# An antibody Fv against a plasmid stabilization system protein

The target is a bacterial plasmid stabilization system protein.

Target sequence: MIRWLPKAQENLAAELTRIAADDEAAAKRIALVVKSHTEQLEQFPESGRPGRIHGTRELVISGLPYILPYRIRGKNVEILRFFHTSQKPPSRW

Starting Fv, heavy (HC) and light (LC) variable domains, each numbered sequentially: VH: EVQLVESGGGLVQPGGSLRLSCAASGETFDIYRMNWVRQAPGKGLEWVSWIDDLFNQIYYADSVKGRFTISRDNAKNSLSLQMNSLRDEDTAVYYCARSEFLGGQHSIAVWGQGTTVTVSS VL: DIQMTQSPSSVSASVGDRVTITCRASQGISNYLAWYQQKPGKAPKFLIYAASNLHSGVPSRFSGSGSGTDFTLTISSLQPEDFATYYCLQLYSLPYTFGGGTKVEIK

This is the structural model for those sequences.
């Protein structure tokens, strides 16, 4: 199961809203690509690279400048954040 | 400019079922939380349910939980509300509404014209 | 559930009057409050988000204020098109709940 934690939801909603102000079609395409990558992650939870913070992994969104820090909790994959690759990640999640 | 148009309202007996639909124009659906809100005759507004396909989340008001099912079909830009085990107190105008993420909040921003459901014994 | 109490339930006013409507939450909701206008037979119209921000296209005579439990919608100079029922909505916790409404009527 893919679970977006509250901060990750806020990150994605804010980014999509920013894009949609200028181009709703682009925001929709980005949302679909992100959703497709997280669905693949449900099948292959360890496919992301090791994260910068212990106990985490990172999914790089192919073709887009975004990274999803996540963690595995039993049968669930918890999406911790949604970052543009130009942003500096925090030292803790 | 997005427009929302509800349909499927009507007269139904208590214990019956009815399915409401909401058609959206424009590019609205995949990134937006969609809501049903109802208003009983001469009464105020009551939030019923929302669905958020972006995060795979659905919530219901306690008054309808277990009886109503919200769903959406993003390919058809449509929202649905399946209403089962209807009661007299479900009589209302039902509004389809789109939330927008404004000021860090999912505010209910765009509304349809509503469709009327009458549950009469 | 969070109860939203609006007051007054109705107000009679003349064009040009300053009208103040209040909304009180049964617990703290920060600024998670929206305001709506509804005319008879019509869907609600979105006015204010996050307690104090005007939605696009809303006339500047409308303003919102408050945080925590006490909120106010103000119409600085009432116009003929402002005669309607006004609702607040808390978006802090589920279930989302509306206030009971305030009807603004012609005096």
């Amino acid at each position: 199961m893919i679970r977006w934690l509250p901060k990750a939801q806020e990150n994605l909603a804010a980014e999509l809203t920013r894009i949609a102000a200028d181009d709703e079609a682009a925001a929709k395409r980005i949302a679909l690509v992100v959703k497709s990558h997280t669905e693949q992650l449900e099948q292959f939870p360890e496919s992301g690279r090791p994260g910068r913070i212990h106990g985490t992994r990172e999914l790089v969104i192919s073709g887009l400048p975004y990274i999803l820090p996540y963690r595995i909790r039993g049968k669930n994959v918890e999406i911790l954040r949604f970052f543009h690759t130009s942003q500096k990640p925090p030292s803790r999640w | 400019e997005v427009q929302l148009v509800e349909s499927g309202g009507g007269l139904v007996q208590p214990g019956g079922s009815l399915r409401l639909s909401c058609a959206a124009s424009g590019e609205t659906f995949d990134i937006y939380r969609m809501n049903w809100v109802r208003q009983a005759p001469g009464k105020g507004l009551e939030w019923v349910s929302w669905i958020d396909d972006l995060f795979n989340q659905i919530y219901y008001a306690d008054s309808v939980k277990g009886r109503f099912t919200i769903s959406r079909d993003n390919a058809k830009n449509s929202l649905s509300l399946q209403m089962n085990s209807l009661r007299d107190e479900d009589t209302a105008v039902y509004y389809c509404a789109r939330s927008e993420f404004l000021g860090g909040q999912h505010s209910i921003a765009v509304w349809g014209q509503g469709t009327t459901v009458t549950v009469s014994s | 559930d969070i109860q939203m109490t609006q007051s007054p339930s109705s107000v009679s006013a003349s064009v040009g009057d300053r009208v103040t409507i209040t909304c009180r939450a049964s617990q703290g909701i920060s600024n998670y409050l929206a305001w709506y206008q509804q005319k008879p037979g019509k869907a609600p119209k979105f006015l204010i988000y996050a307690a104090s921000n005007l939605h696009s296209g809303v006339p500047s005579r409308f303003s919102g204020s408050g945080s925590g439990t006490d909120f106010t919608l103000t119409i600085s100079s009432l116009q003929p098109e402002d005669f309607a029922t006004y609702y607040c909505l808390q978006l802090y916790s589920l279930p989302y709940t509306f206030g009971g409404g305030t009807k603004v009527e012609i005096k």

All structures and binding outcomes here are computed predictions, not measurements.

## The HC loops and the target helices

Round 1 tests HC Thr28→Ala in CDR-H1, where the threonine has no stable contact with the target. Given this mutation, the binder is predicted to bind far better. HC Ala28 rests against target Glu24, HC Glu27 gains a backbone hydrogen bond to that residue, and HC Asp30 forms a salt bridge with target Lys28, although HC Leu54 leaves target Leu12. The smaller side chain probably lets the loop settle against the helix. The mutation is kept.

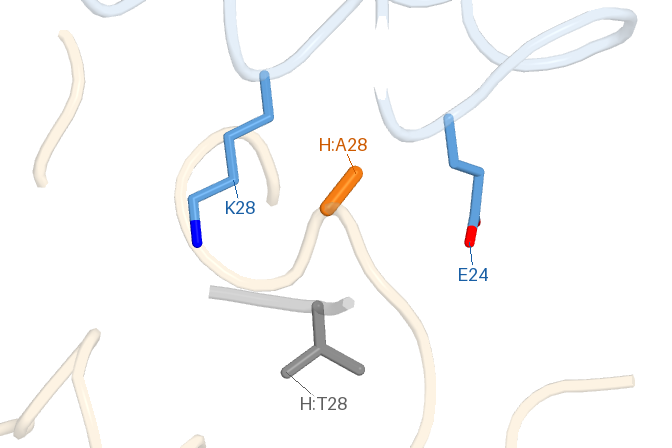
HC Thr28→Ala beside target Glu24 and Lys28, with the old side chain gray, the new one orange and target residues blue. In every panel, a dashed line is a polar contact in that particular model; the text goes by what most predictions agree on, which may be fewer bonds.

Round 2 pairs HC Leu54→Val in CDR-H2 with HC Phe101→Met in CDR-H3. The leucine touches target Leu16, and the phenylalanine covers target Glu10, Ala13 and Ala14. My expectation is that the pair greatly weakens binding. Both replacements retain those partners, while HC Val54 adds target Leu12 and HC Phe55 adds target Ala13, so the contacts do not explain the loss. Neither mutation is kept.

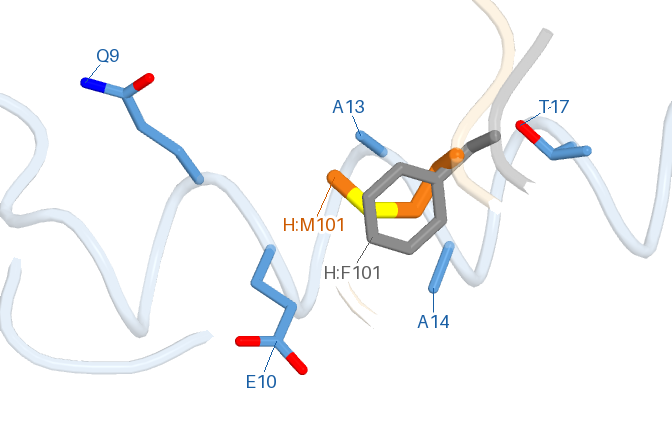
HC Phe101→Met with target Glu10, Ala13, Ala14 and their neighbors.

Round 3 combines HC Glu27→Phe and HC Asp30→Val. The glutamate makes the backbone hydrogen bond to target Glu24, and the aspartate pairs with target Lys28. I'd call the combination about neutral for predicted binding. HC Phe27 only grazes target Glu24, but HC Ala28 and Tyr32 gain hydrogen bonds to it, and HC Val30 lies against target Lys28 and Leu32. Gains and losses may cancel, and the best design so far stands.

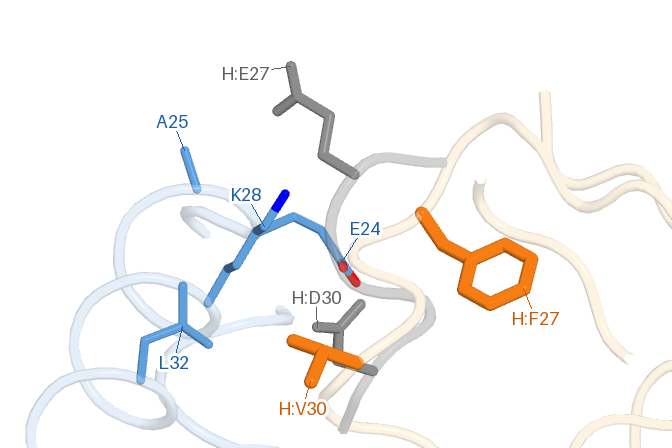
HC Glu27→Phe and Asp30→Val with target Glu24, Ala25, Lys28 and Leu32.

Round 4 makes HC Asp30→Val alone, again replacing the salt-bridge partner of target Lys28. With this mutation, the binder is expected to bind better. The valine makes only light contact with target Lys28 and Ala31. Perhaps the salt bridge does not repay the cost of stripping water from the aspartate. The comparison also suggests that HC Phe27 offsets the benefit in round 3. HC Val30 is carried forward.

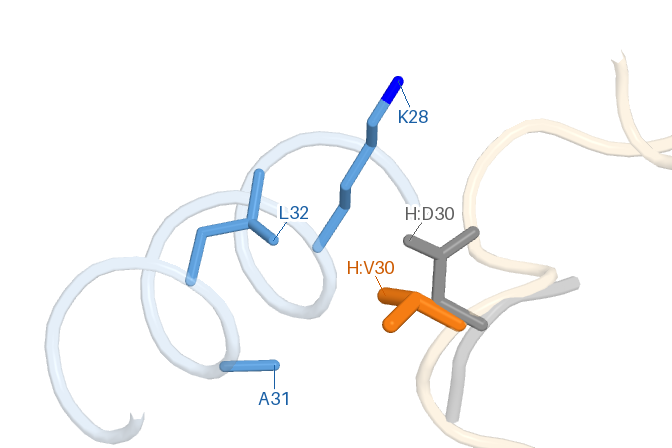
HC Asp30→Val with target Lys28, Ala31 and Leu32.

Round 5 introduces HC Tyr32→Met and HC Phe55→Ser. The CDR-H1 tyrosine brushes target Ala20 and Glu24, while the CDR-H2 phenylalanine sits against target Trp4 on a strand and target Gln9 and Leu12 on a helix. My prediction is that the pair sharply weakens binding. The variant cannot be placed reliably on the target, so its contacts are unknown. Lost aromatic packing is a plausible cause, but neither mutation can be singled out. Both are dropped.

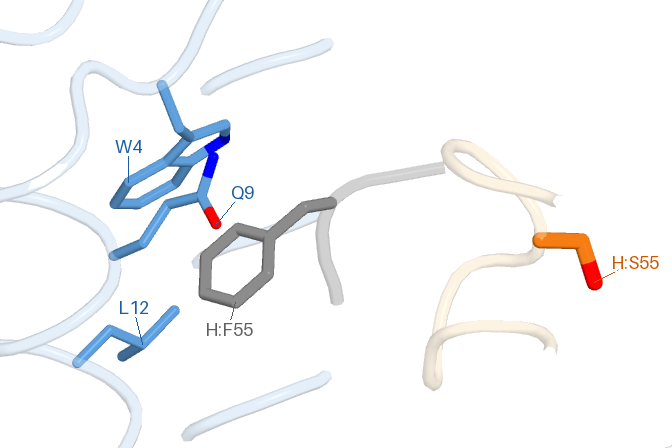
HC Phe55→Ser, with the variant laid onto the earlier design's pose, beside target Trp4, Gln9 and Leu12.

Round 6 tries HC Ala28→Lys, where the alanine rests on target Glu24. I'd call this a loser for predicted binding, by a wide margin. The lysine lies against target Lys28 instead. HC Glu27 loses its backbone hydrogen bond to target Glu24, which gains a hydrogen bond from HC Tyr32 and a salt bridge with HC Arg98. Like charges may repel, but since alanine also beats threonine, a need for a small residue is the simpler inference. Alanine stays.

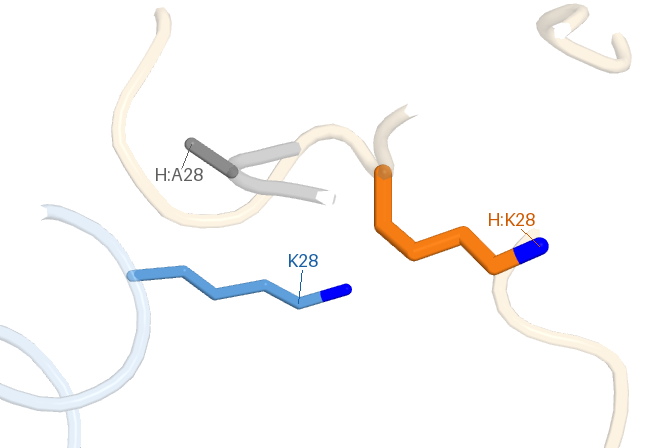
HC Ala28→Lys beside target Lys28, with the old binder laid onto the new pose.

## CDR-H2 and CDR-H3

Round 7 makes HC Asn56→Asp in CDR-H2, where the asparagine just reaches target Lys35. If given this mutation, the binder is predicted to bind about as well as before. The aspartate forms a salt bridge with that lysine, but the attraction may only balance the cost of displacing water from the charges. The mutation is not adopted.

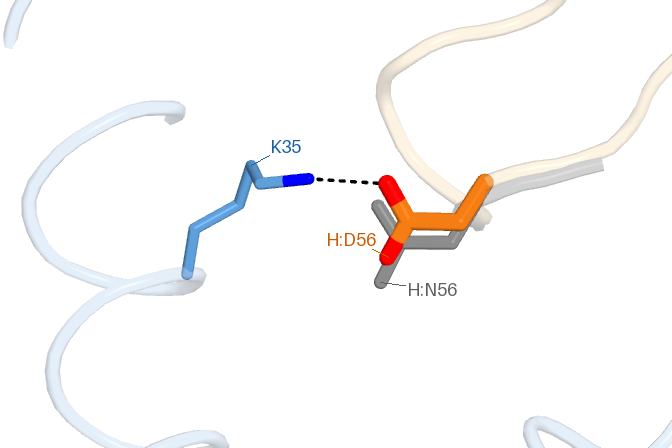
HC Asn56→Asp beside target Lys35.

Round 8 alters CDR-H3 with HC Glu100→Asp and HC His106→Phe. The glutamate has no lasting target contact, and the histidine skims target Ala13. I expect the pair to strengthen binding. HC Asp100 also lacks a steady partner, whereas HC Phe106 packs against target Ala13. A nonpolar ring should suit alanine's methyl group, though this round cannot divide the credit. Both mutations join the best design so far.

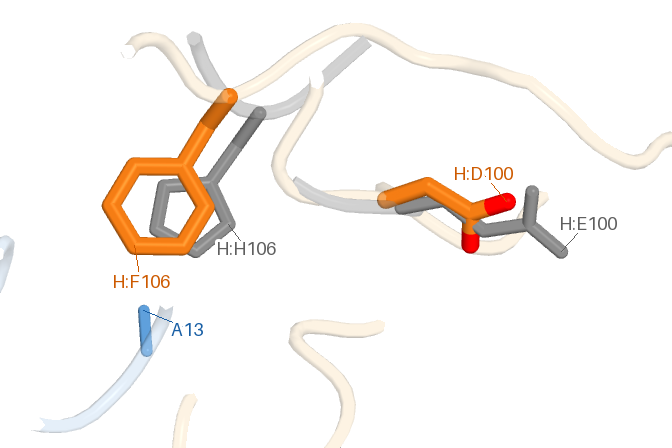
HC Glu100→Asp and His106→Phe with target Ala13.

## CDR-H1 and its surroundings

Round 9 combines HC Glu27→Asn with HC Val30→Trp. The glutamate has its backbone hydrogen bond to target Glu24 and touches target Ala25, while the valine now leans on target Lys28. I'd call the pair a heavy loser for modelled binding. HC Asn27 scarcely meets target Glu24. HC Trp30 hydrogen-bonds to that residue and spreads over target Ala27, Lys28 and Ala31, while HC Ile31 loses target Ala27. The bulky ring may displace the loop, although the asparagine could also be responsible. Neither is kept.

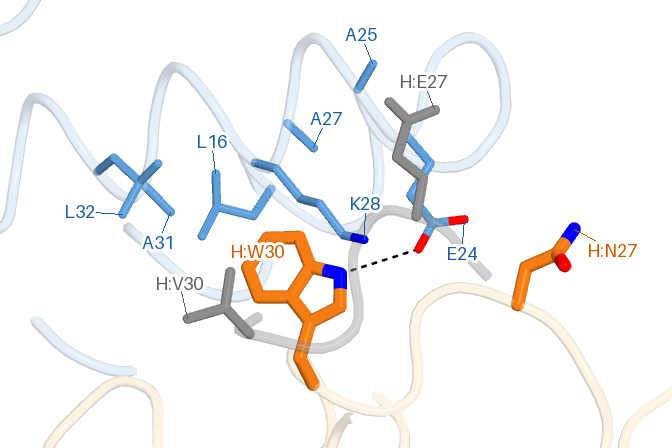
HC Glu27→Asn and Val30→Trp with target Glu24, Ala27, Lys28, Ala31 and nearby residues.

Round 10 tests HC Glu27→Thr with HC Ile31→Phe. The glutamate contacts target Glu24 and Ala25, and the isoleucine contacts target Leu16 and Ala27. With these mutations, the binder is predicted to bind far worse. HC Thr27 lacks the backbone hydrogen bond, HC Phe31 moves to target Ala31 and Leu32, and HC Ala28 and Val30 lose their packing. The ring may not fit where isoleucine does, but its effect is not isolated. The pair is discarded.

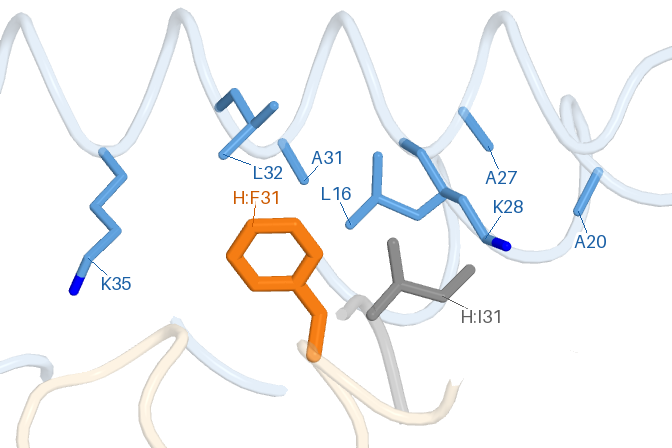
HC Ile31→Phe with target Leu16, Ala27, Ala31, Leu32 and their neighbors.

Round 11 pairs HC Ile31→Arg with HC Phe55→Tyr. The isoleucine spans target Leu16 and Ala27, and the phenylalanine meets target Trp4, Gln9 and Leu12. My prediction is that the pair weakens binding. HC Tyr55 keeps that packing and adds hydrogen bonds to the backbone of target Gln9 and Ala13. HC Arg31 trades target Leu16 for a salt bridge with target Glu24, while HC Glu27 and Val30 lose their contacts. The new polar bonds may not compensate for a disturbed CDR-H1. Neither mutation is retained.

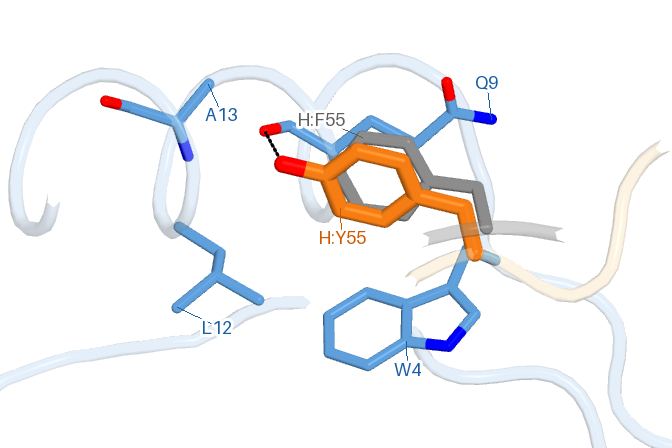
HC Phe55→Tyr with target Trp4, Gln9, Leu12 and Ala13.

## CDR-H3 and the surface around target Ala13

Round 12 makes HC Phe101→Asp, where the ring covers target Glu10, Ala13 and Ala14. I'd call this a large loss for predicted binding. The aspartate touches target Ala13 and hydrogen-bonds to the backbone of target Ala14, but leaves target Glu10, and HC Glu27 and Val30 lose packing too. A short, negative side chain probably suits neither the alanines nor the nearby glutamate. Phenylalanine stays.

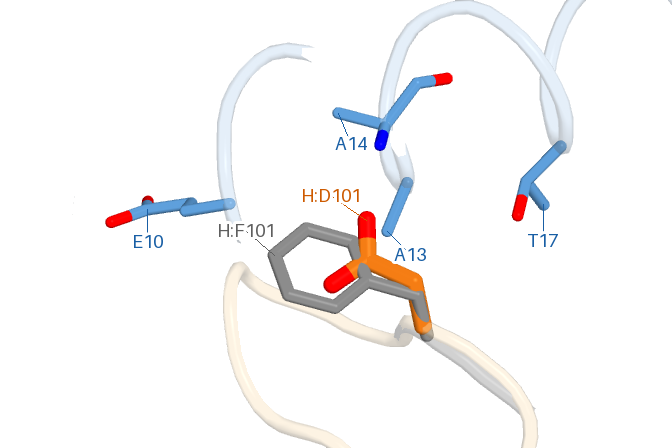
HC Phe101→Asp with target Glu10, Ala13, Ala14 and Thr17.

Round 13 tries HC Phe106→Leu, where the phenylalanine lies on target Ala13. Given leucine here, the binder is expected to bind worse. The leucine makes no stable target contact, which suggests that being nonpolar is not enough and that the ring's reach or flat face matters. The mutation is dropped.

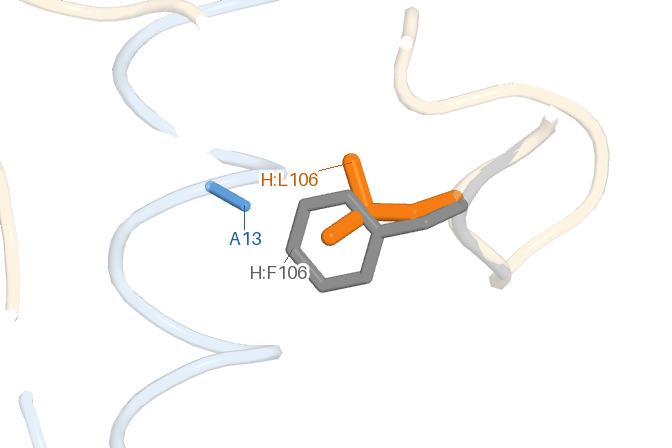
HC Phe106→Leu beside target Ala13.

Round 14 combines HC Glu27→Asp with HC Phe106→Leu. The glutamate touches target Glu24 and Ala25, and the phenylalanine touches target Ala13. My expectation is that the pair weakens binding relative to the best design so far. HC Asp27 preserves the backbone hydrogen bond but brings its negative charge close to target Glu24, and HC Leu106 again lacks a steady contact. The leucine alone could account for the result. Neither is kept.

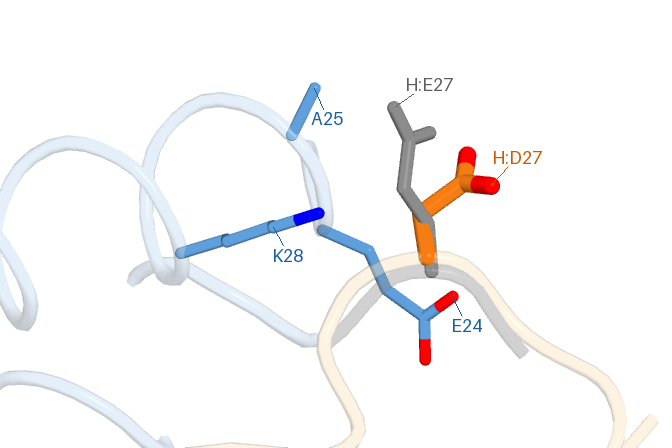
HC Glu27→Asp with target Glu24, Ala25 and Lys28.

Round 15 tests HC Phe101→Trp, replacing the ring over target Glu10, Ala13 and Ala14. I'd call this roughly neutral for predicted binding. Tryptophan covers the same residues, so the patch seems to accept a larger aromatic group without rewarding it. Phenylalanine is retained.

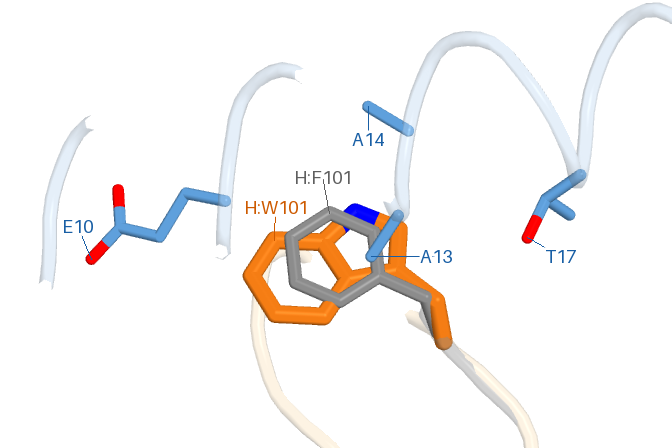
HC Phe101→Trp with target Glu10, Ala13, Ala14 and Thr17.

## What the target surface favors

The best design overall comes from round 8 and carries HC Thr28→Ala, Asp30→Val, Glu100→Asp and His106→Phe, with the LC unchanged. It is predicted to bind far better than the start, through a confidently modelled interface.

Final sequence: VH: EVQLVESGGGLVQPGGSLRLSCAASGEAFVIYRMNWVRQAPGKGLEWVSWIDDLFNQIYYADSVKGRFTISRDNAKNSLSLQMNSLRDEDTAVYYCARSDFLGGQFSIAVWGQGTTVTVSS VL: DIQMTQSPSSVSASVGDRVTITCRASQGISNYLAWYQQKPGKAPKFLIYAASNLHSGVPSRFSGSGSGTDFTLTISSLQPEDFATYYCLQLYSLPYTFGGGTKVEIK

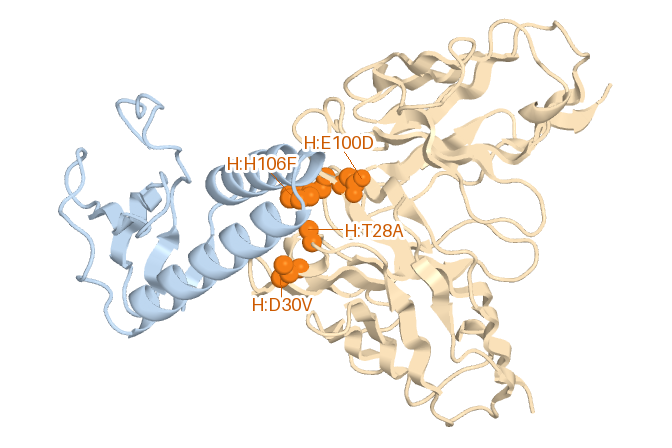
The whole final complex, with the target pale blue, the binder pale orange and side chains that differ from the start as orange spheres.

The predictions favor nonpolar side chains sized to fit the target helices. In CDR-H1, that means a small alanine at HC position 28 against target Glu24, and valine rather than aspartate at HC position 30 beside target Lys28. In CDR-H3, it means aromatic rings around target Ala13: phenylalanine or tryptophan at HC position 101, and phenylalanine at HC position 106.

They also favor keeping the hydrophobic HC Ile31 and Leu54 on target Leu16, HC Phe55 on target Trp4, Gln9 and Leu12, and HC Glu27 with its backbone hydrogen bond to target Glu24, although these positions change only in pairs. HC Asp53, which makes a backbone hydrogen bond to target Lys35, is untested.

The clearest choices to avoid are HC Lys28, Asp101 and Leu106, and bulky residues at HC positions 30 and 31 are suspect. An extra salt bridge or hydrogen bond does not by itself signal better predicted binding, especially when it comes at the expense of CDR-H1 packing.